The target is the type I-E CRISPR-associated protein Cse2/CasB.

Target sequence: MSGGTYLSFMRDADVRQVLLGWWGDLEINRADRATLRRCRSAGEVALHPAYHRLRRALRGSNSVNSEALAVVAGLLAHVRVDNPGLEFPAQMARPKGEGRGAAVSGLRFRRLLRIEQREDLLGPIIRVVALLGGKANVASLADSVYWWNENTRKRWALAYYENAPEEK

Starting nanobody, numbered sequentially along the chain: EVQLQESGGGLVQAGGSLRLSCAASGRTFSRYTMGWFRQAPGKEREFVAEILWRGGSPYYADSVKGRFTISRDNAKNTVYLQMNSLKPEDTAVYYCAAYKFGPKLKKYWGQGTQVTVSS

Here is the predicted structure of the unmutated complex.
């Protein structure tokens, strides 16, 4: 049986290694990183050879949603440091220092949860990554965006509110 | 040709510690993700830990978090696995692995080193 398996960056170490390897190489391939960072849409990302190198690498043993992956690739070009200690939604909730509110405000977080179409995440999530200082859980962010659906939004809400300081 | 060679395995009592090393010969792995996998008798090989060449915090399997620490020394072309608070269920052959993104998706494997944890 040939086959694609369910693609999960968090659960499948082989798939994660491909993603993290590709992401890591952007540190060396800085022209690729710069171009991806300027993309304002999944369509623009999908024209870039760096995206297609990732797509081809994943297709070898997986069924790949090209449009979802384009959004992921565009977002990951903005992540400067991989920080896998917490899932991405929990990272948004944790304060940047003692006595501070959540790194991403509850208002901004609730606006994110209203986004239903994955492609519309690109701009808002770029801003979130900037608020986090360019530090994000690469695999968690990738999984969440790749599988952006109602269940993902529900899991984001649970993780955020379990980790955020009380507002006010 | 290029080989990954594990060392440091052995017999240890529960609660004890071991440090595994994995050295590469014939090639520098400074831009590779380095990792450890293990395989117990009758089970599939499972992920233990990995560390990226770009830095950042390593990844760990849930079963070893807090007990195992992966590190790397690029000058020595070596990756380490410090294993503390060992349990009998950690008994396995431990394999070093190296992966680099590129046109050919090749993962290099070591020959394995046996770790046996007695109760």
């Amino acid at each position: 049986m040939s086959g694609g398996t369910y693609l999960s960056f968090m659960r499948d170490a082989d798939v994660r290694q491909v993603l993290l390897g590709w992401w890591g190489d952007l540190e060396i391939n800085r022209a690729d990183r710069a171009t991806l960072r300027r993309c304002r849409s999944a369509g623009e990302v999908a024209l870039h050879p760096a995206y297609h190198r990732l797509r081809r690498a994943l297709r070898g043993s997986n069924s790949v949603n090209s449009e979802a992956l384009a959004v992921v690739a565009g977002l990951l070009a903005h992540v400067r440091v991989d920080n896998p200690g917490l899932e991405f939604p929990a990272q948004m909730a944790r304060p940047k220092g003692e006595g501070r509110g959540a790194a991403v405000s509850g208002l901004r977080f609730r606006r994110l949860l209203r986004i239903e179409q994955r492609e519309d995440l690109l701009g808002p999530i770029i801003r979130v990554v900037a608020l986090l200082g360019g530090k994000a859980n690469v695999a968690s962010l990738a999984d969440s965006v790749y599988w952006w659906n109602e269940n993902t939004r529900k899991r984001w809400a649970l993780a955020y509110y379990e980790n955020a300081p009380e507002e006010k | 040709e290029v080989q990954l060679q594990e060392s440091g395995g052995g017999l240890v009592q529960a609660g004890g510690s071991l440090r595994l090393s994995c050295a590469a010969s014939g090639r520098t792995f400074s831009r590779y993700t380095m990792g450890w996998f293990r395989q117990a008798p009758g089970k599939e090989r499972e992920f233990v830990a990995e560390i990226l060449w770009r830095g950042g915090s390593p990844y760990y399997a849930d079963s070893v978090k807090g007990r195992f620490t992966i590190s790397r020394d690029n000058a020595k072309n070596t990756v380490y696995l410090q294993m503390n608070s060992l349990k009998p269920e950690d008994t396995a052959v431990y394999y070093c692995a190296a992966y680099k993104f590129g046109p050919k998706l090749k993962k290099y494997w070591g020959q394995g080193t046996q770790v046996t944890v007695s109760s």

All structures and outcomes here reflect how a structure prediction model saw the interface, and none was measured in a lab.

Round 1 made the substitution P103D in the binder's CDR3, where the proline had no consistent contact with the target. The variant ranked far lower than the starting design, which remained the reference, meaning the best design so far. The model could not place the variant with confidence. No lost contact explains this, although removing a proline may have changed the loop's shape in this sequence context.

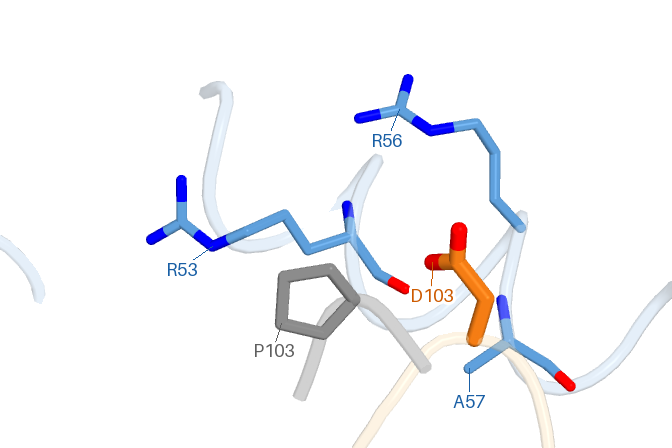
P103D is overlaid on the reference pose near target R53, R56 and A57, with the old side chain in gray, the new one in orange and target residues in blue. Here and below, any dashes link polar atoms that lie close in one sampled model; the text counts only contacts that most of the models share.

Round 2 tried R54Y in CDR2. The arginine had formed a salt bridge with target E27, hydrogen-bonded to the backbone of target W23 and R80, and lain against W23, G24 and E27, close to the like charge of target R33. Predicted affinity was much lower. No reliable binding arrangement emerged, perhaps because a broad, rigid ring did not fit where the flexible arginine had threaded along the surface.

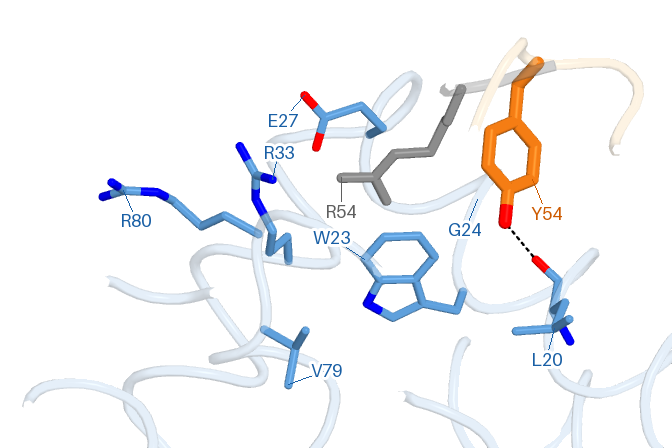
R54Y is shown with target W23, G24, E27, R33 and R80.

Round 3 paired Y99G with L105V in CDR3, where the tyrosine had rested on target Q17 and the leucine on target A57. The pair was predicted to destabilize the complex greatly, and the binder's position became uncertain. Both substitutions removed packing surface, and glycine may also have loosened the loop, but their effects could not be separated.

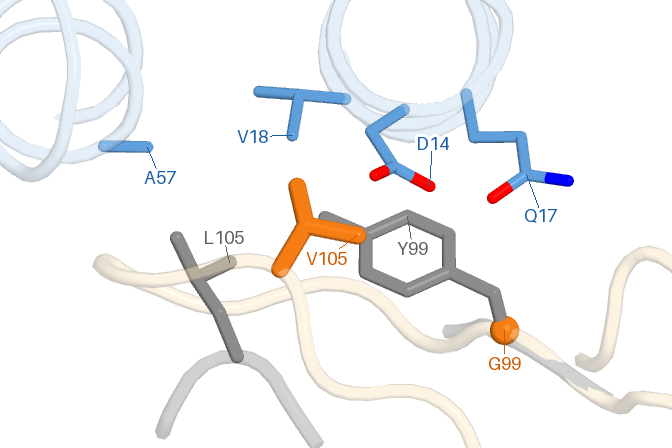
Y99G and L105V are overlaid on the reference pose beside target D14, Q17, V18 and A57.

In round 4, W53R in CDR2 came with F101Y in CDR3. The tryptophan had covered target G24, E27 and I28, while the phenylalanine had nestled among target V18, G21, W22, R53 and A57. By the model, this variant was far less likely to bind. Its contacts could not be assigned. Arginine may have been a poor replacement for the flat tryptophan ring, or the added hydroxyl may have been unwelcome in a mostly nonpolar patch.

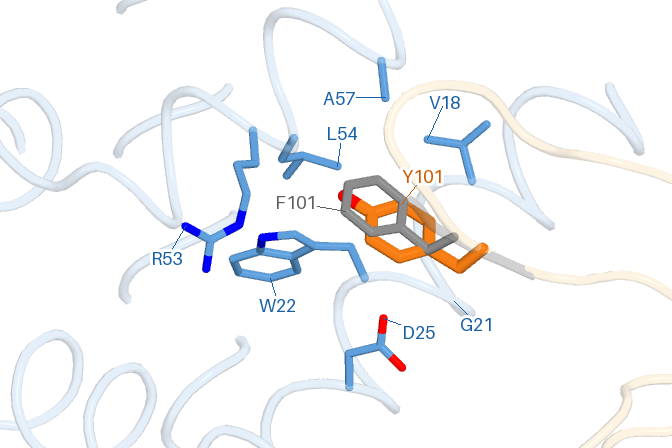
F101Y is shown among target V18, G21, W22, D25, R53 and A57.

Round 5 tested F101T alone, replacing the ring that lay against target V18, G21, W22, R53 and A57. The binder was predicted to bind much more weakly, and it had no dependable placement. This time the loss belonged to a single position. A small, polar threonine probably could not span the helical surface that phenylalanine had covered.

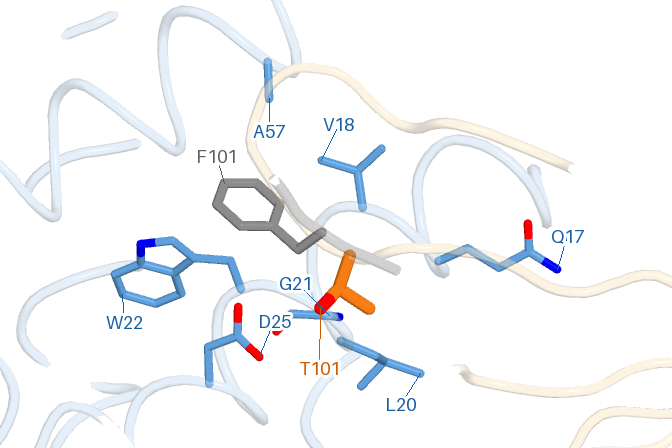
F101T is overlaid on the reference pose near target V18, G21, W22 and A57.

Round 6 put aromatic rings into CDR2 with L52F and S57Y. The leucine had touched target L20 and W23, and the serine had sat against target P84. The result ranked far below the reference. With no trustworthy complex to inspect, crowding was only a plausible explanation: each substitution enlarged a side chain that already reached the target.

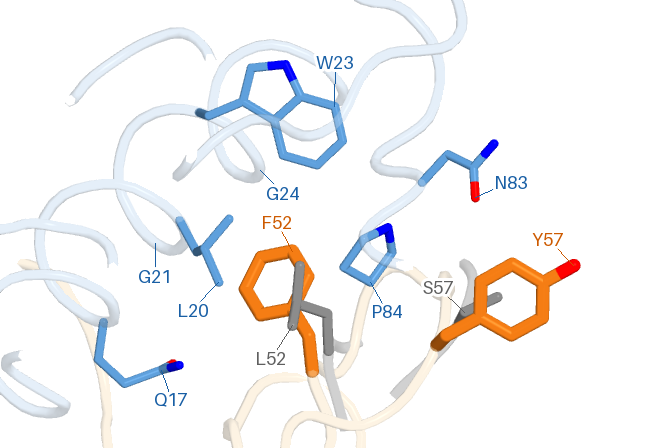
L52F and S57Y are shown with target L20, W23, N83 and P84.

Round 7 changed CDR2 more widely, with E50D, L52R, R54Q and Y59L. Binder E50 had made a salt bridge to target R16 and a hydrogen bond to Q17. Binder Y59 had lain across target R16, L20, D82 and P84, hydrogen-bonding to D82, and binder L52 and R54 had held the contacts around target W23 described above. Predicted affinity fell sharply, and the model settled on no clear docking. A shorter acid, a charge beside target L20 or the loss of the tyrosine could each have contributed.

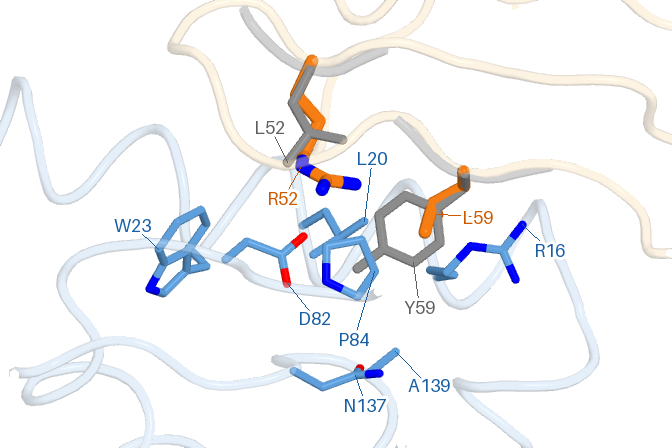
Y59L and L52R are overlaid on the reference pose with target R16, L20, W23, D82 and P84.

Round 8 introduced G55N at a CDR2 glycine that had made no lasting target contact. The variant was predicted to bind more tightly and became the reference. The asparagine lay against target V81 and D82 and hydrogen-bonded to the D82 backbone. Nearby, binder S57 gained packing and hydrogen bonds with D82, involving both backbone and side chain, while binder Y59 lost its packing there but kept its hydrogen bond. The gain probably came from this polar network, since a loop often leaves backbone groups free for a short amide to engage.

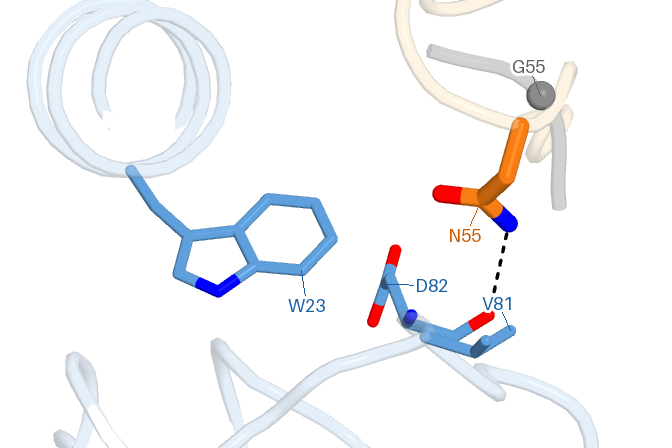
G55N is shown beside target W23, V81 and D82.

Round 9 added Y59K in CDR2 and K107M in CDR3 to the design carrying N55. The tyrosine had contacted target R16, L20, P84 and D82, and the lysine had formed a salt bridge with target D14 and a hydrogen bond with Q17. Together they made binding far less likely, by the model, and left the interface undefined. A lysine at binder position 59 may have been repelled by target R16, and methionine could not have kept the salt bridge. Either might have been enough.

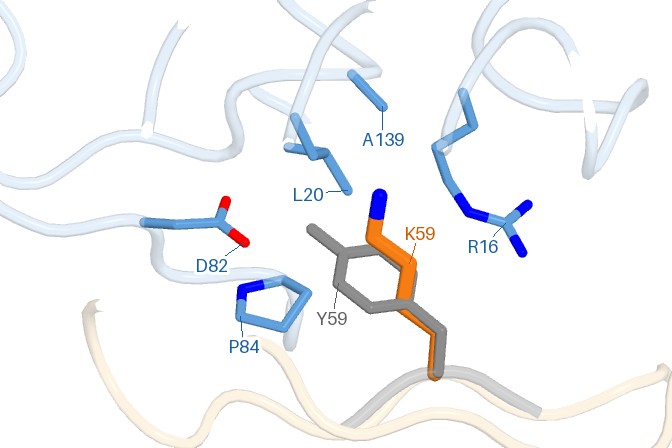
Y59K is overlaid on the reference pose near target R16, L20, D82 and P84.

Round 10 combined R54V in CDR2 with L105F in CDR3. The arginine still had its salt bridge to target E27 and its backbone hydrogen bonds, whereas the leucine by then only grazed target Q17 and V18. The combination ranked higher, and both substitutions were carried forward. Valine sat against target W23 and G24, and phenylalanine made fuller contact with Q17 and V18.

The arginine's polar contacts were thus dispensable in this pairing, which suggests that the tyrosine's shape had been the difficulty in round 2. Removing a positive charge near target R33 may have helped, as may the added packing in CDR3, but neither substitution was tested alone.

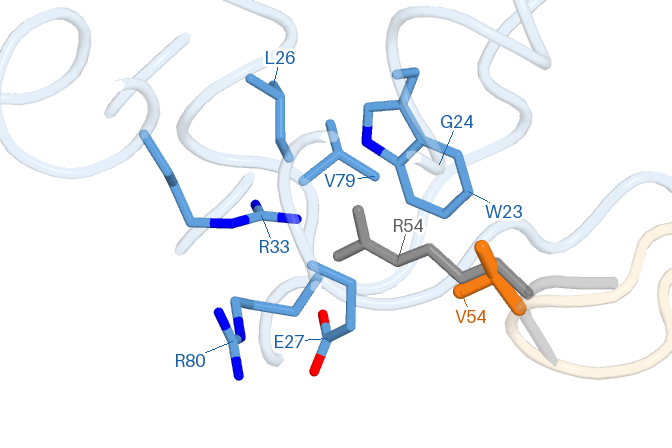
R54V is shown with target W23, G24, E27, R33 and R80.

Round 11 made P58T in CDR2 and Y99F in CDR3. The proline had brushed target P84, and the tyrosine both rested on and hydrogen-bonded to target Q17. Predicted affinity was essentially unchanged, so the reference was kept. Threonine stayed at the fringe of P84, and phenylalanine retained the packing on Q17 without the hydrogen bond. The ring at binder position 99 therefore seemed to matter more than its hydroxyl.

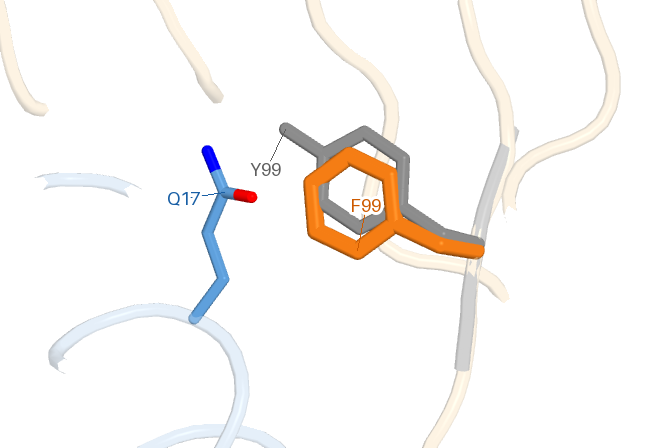
Y99F is shown against target Q17.

Round 12 brought together L52V, N55D and S57V in CDR2 and F101G in CDR3. The leucine had touched target L20, the asparagine and serine had hydrogen-bonded to target D82, and the phenylalanine had occupied the patch around target W22. This design was predicted to bind far more weakly and could not be docked convincingly. Losing the F101 ring was a likely cause, given round 5, though an acid beside target D82 or the missing serine hydroxyl could have added to the cost.

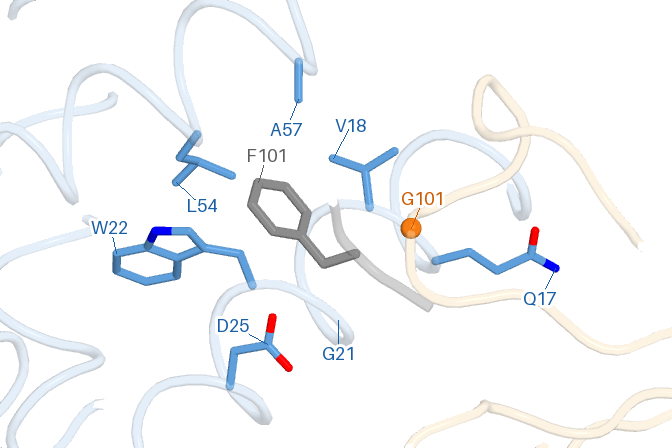
F101G is overlaid on the reference pose among target V18, G21, W22 and A57.

Round 13 joined T33S in CDR1 to three substitutions seen earlier: P58T, Y99F and P103D. Binder T33 and P103 had no regular partners on the target, P58 had skimmed target P84, and Y99 had engaged target Q17. The set was predicted to stabilize the complex, and all four entered the reference. Binder S33 still made no regular contact, T58 and F99 behaved as in round 11, and D103 just reached target R53. The backbone of binder G102 gained a hydrogen bond to target D25, while binder S57 lost its bond to the target D82 backbone.

A small adjustment of CDR3, with an acid near the target's arginine, may account for the gain, though no single substitution can be credited. P103D alone had ranked far lower in the starting design, so its effect apparently depended on the rest of the sequence. The contacts did not explain that reversal.

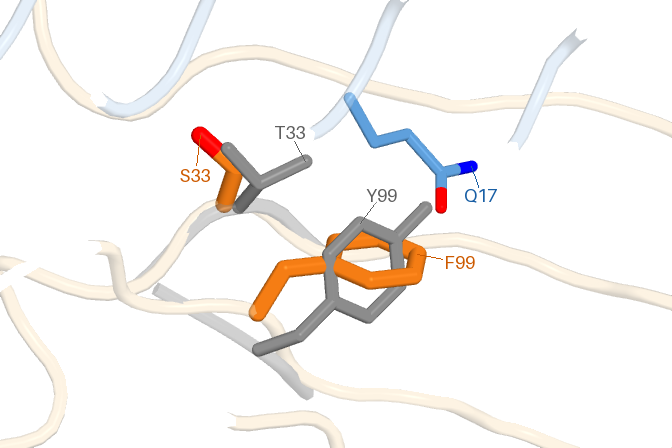
Y99F and T33S are shown with target Q17.

Round 14 tested K100R in CDR3, where the lysine had no persistent target contact. The variant ranked about level with the reference and was not adopted. Arginine reached the edge of target D25 and I28, probably too loosely to benefit from the nearby negative charge.

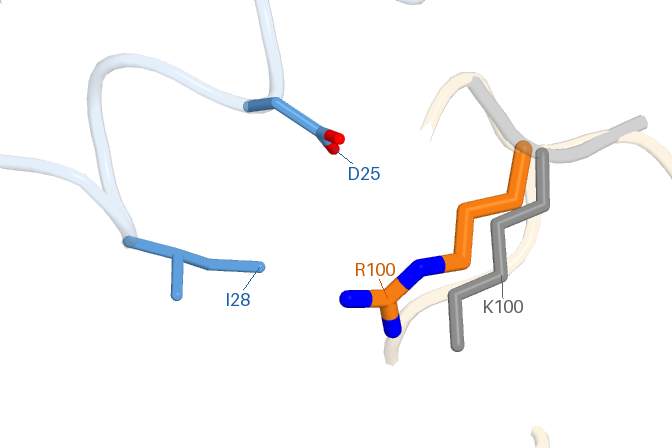
K100R is shown near target D25 and I28.

Round 15 spanned all three CDRs with R31K, N55S, S57L and F99L. Binder R31 had leaned on target I28, N55 had hydrogen-bonded to the target D82 backbone, S57 had engaged target D82 and P84, and F99 had covered target Q17. Predicted affinity was far lower, with no well-defined complex. Disruption of the hydrogen bonds to D82 and loss of the ring over Q17 were both reasonable explanations, but the round did not distinguish among the substitutions.

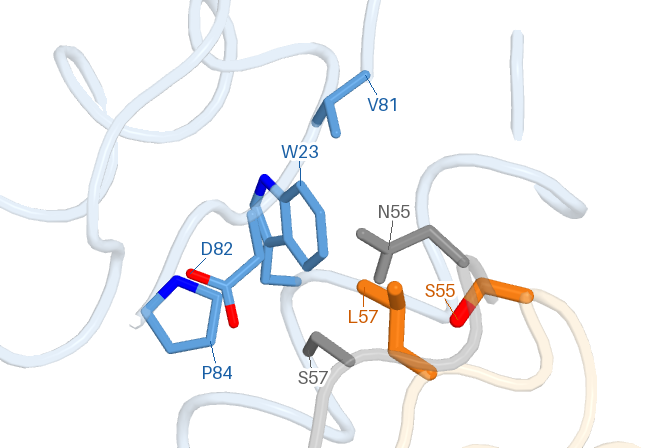
S57L and N55S are shown beside target W23, V81, D82 and P84.

Round 16 repeated K100R together with K104T, replacing two CDR3 lysines that had made no sustained contact with the target. By the model, binding was about as likely as before, and the reference stood. Binder R100 again only grazed target D25 and I28, and T104 found no steady partner, consistent with both positions being peripheral.

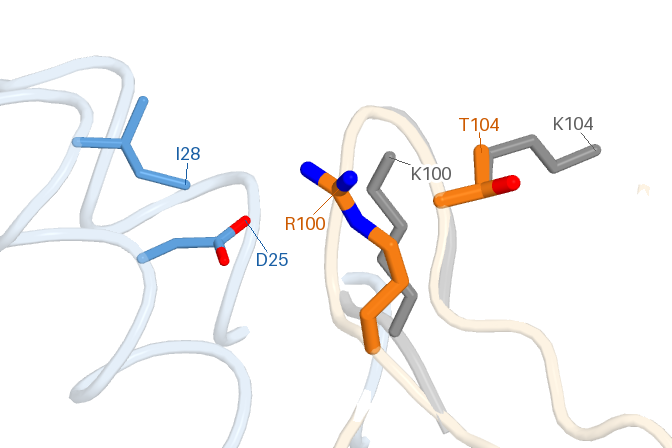
K100R and K104T are shown with target D25 and I28.

The best design overall came from round 13 and carried T33S, R54V, G55N, P58T, Y99F, P103D and L105F. It ranked far higher than the starting nanobody, and its interface was predicted with confidence.

Final sequence: EVQLQESGGGLVQAGGSLRLSCAASGRTFSRYSMGWFRQAPGKEREFVAEILWVNGSTYYADSVKGRFTISRDNAKNTVYLQMNSLKPEDTAVYYCAAFKFGDKFKKYWGQGTQVTVSS

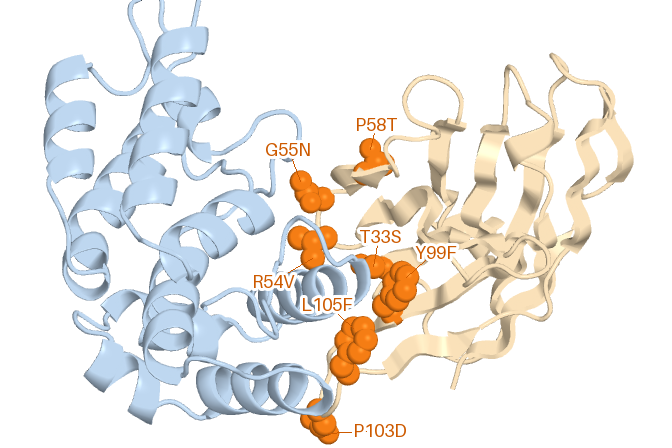
The whole final complex is shown with the target in pale blue, the binder in pale orange and the side chains that differ from the start as orange spheres.

Against this target, the predictions favored a CDR3 that laid aromatic rings on the helical surface. The clearest case was binder F101, against target V18, G21, W22, R53 and A57, since every variant that replaced it ranked far lower. Binder position 99 accepted phenylalanine or tyrosine over target Q17, and phenylalanine at 105, over Q17 and V18, belonged to a favored pair. In CDR2, the predictions favored modest aliphatic side chains, with L52 on target L20 and V54 on target W23 and G24. They also favored neutral hydrogen-bonding groups at binder N55, S57 and Y59, facing the target loop around D82.

The best design also kept the salt bridges from binder E50 to target R16 and from binder K107 to target D14, along with binder R31 and W53 on target I28 and framework F47 on target A13. None of these was tested alone. The predictions disfavored tyrosine at binder position 54, as well as combinations that enlarged positions 52 and 57, placed charges at 52, 55 or 59, or removed the ring at 99. They were indifferent to the substitutions tried at 100 and 104, and supported aspartate at 103 only alongside the other changes in the final design.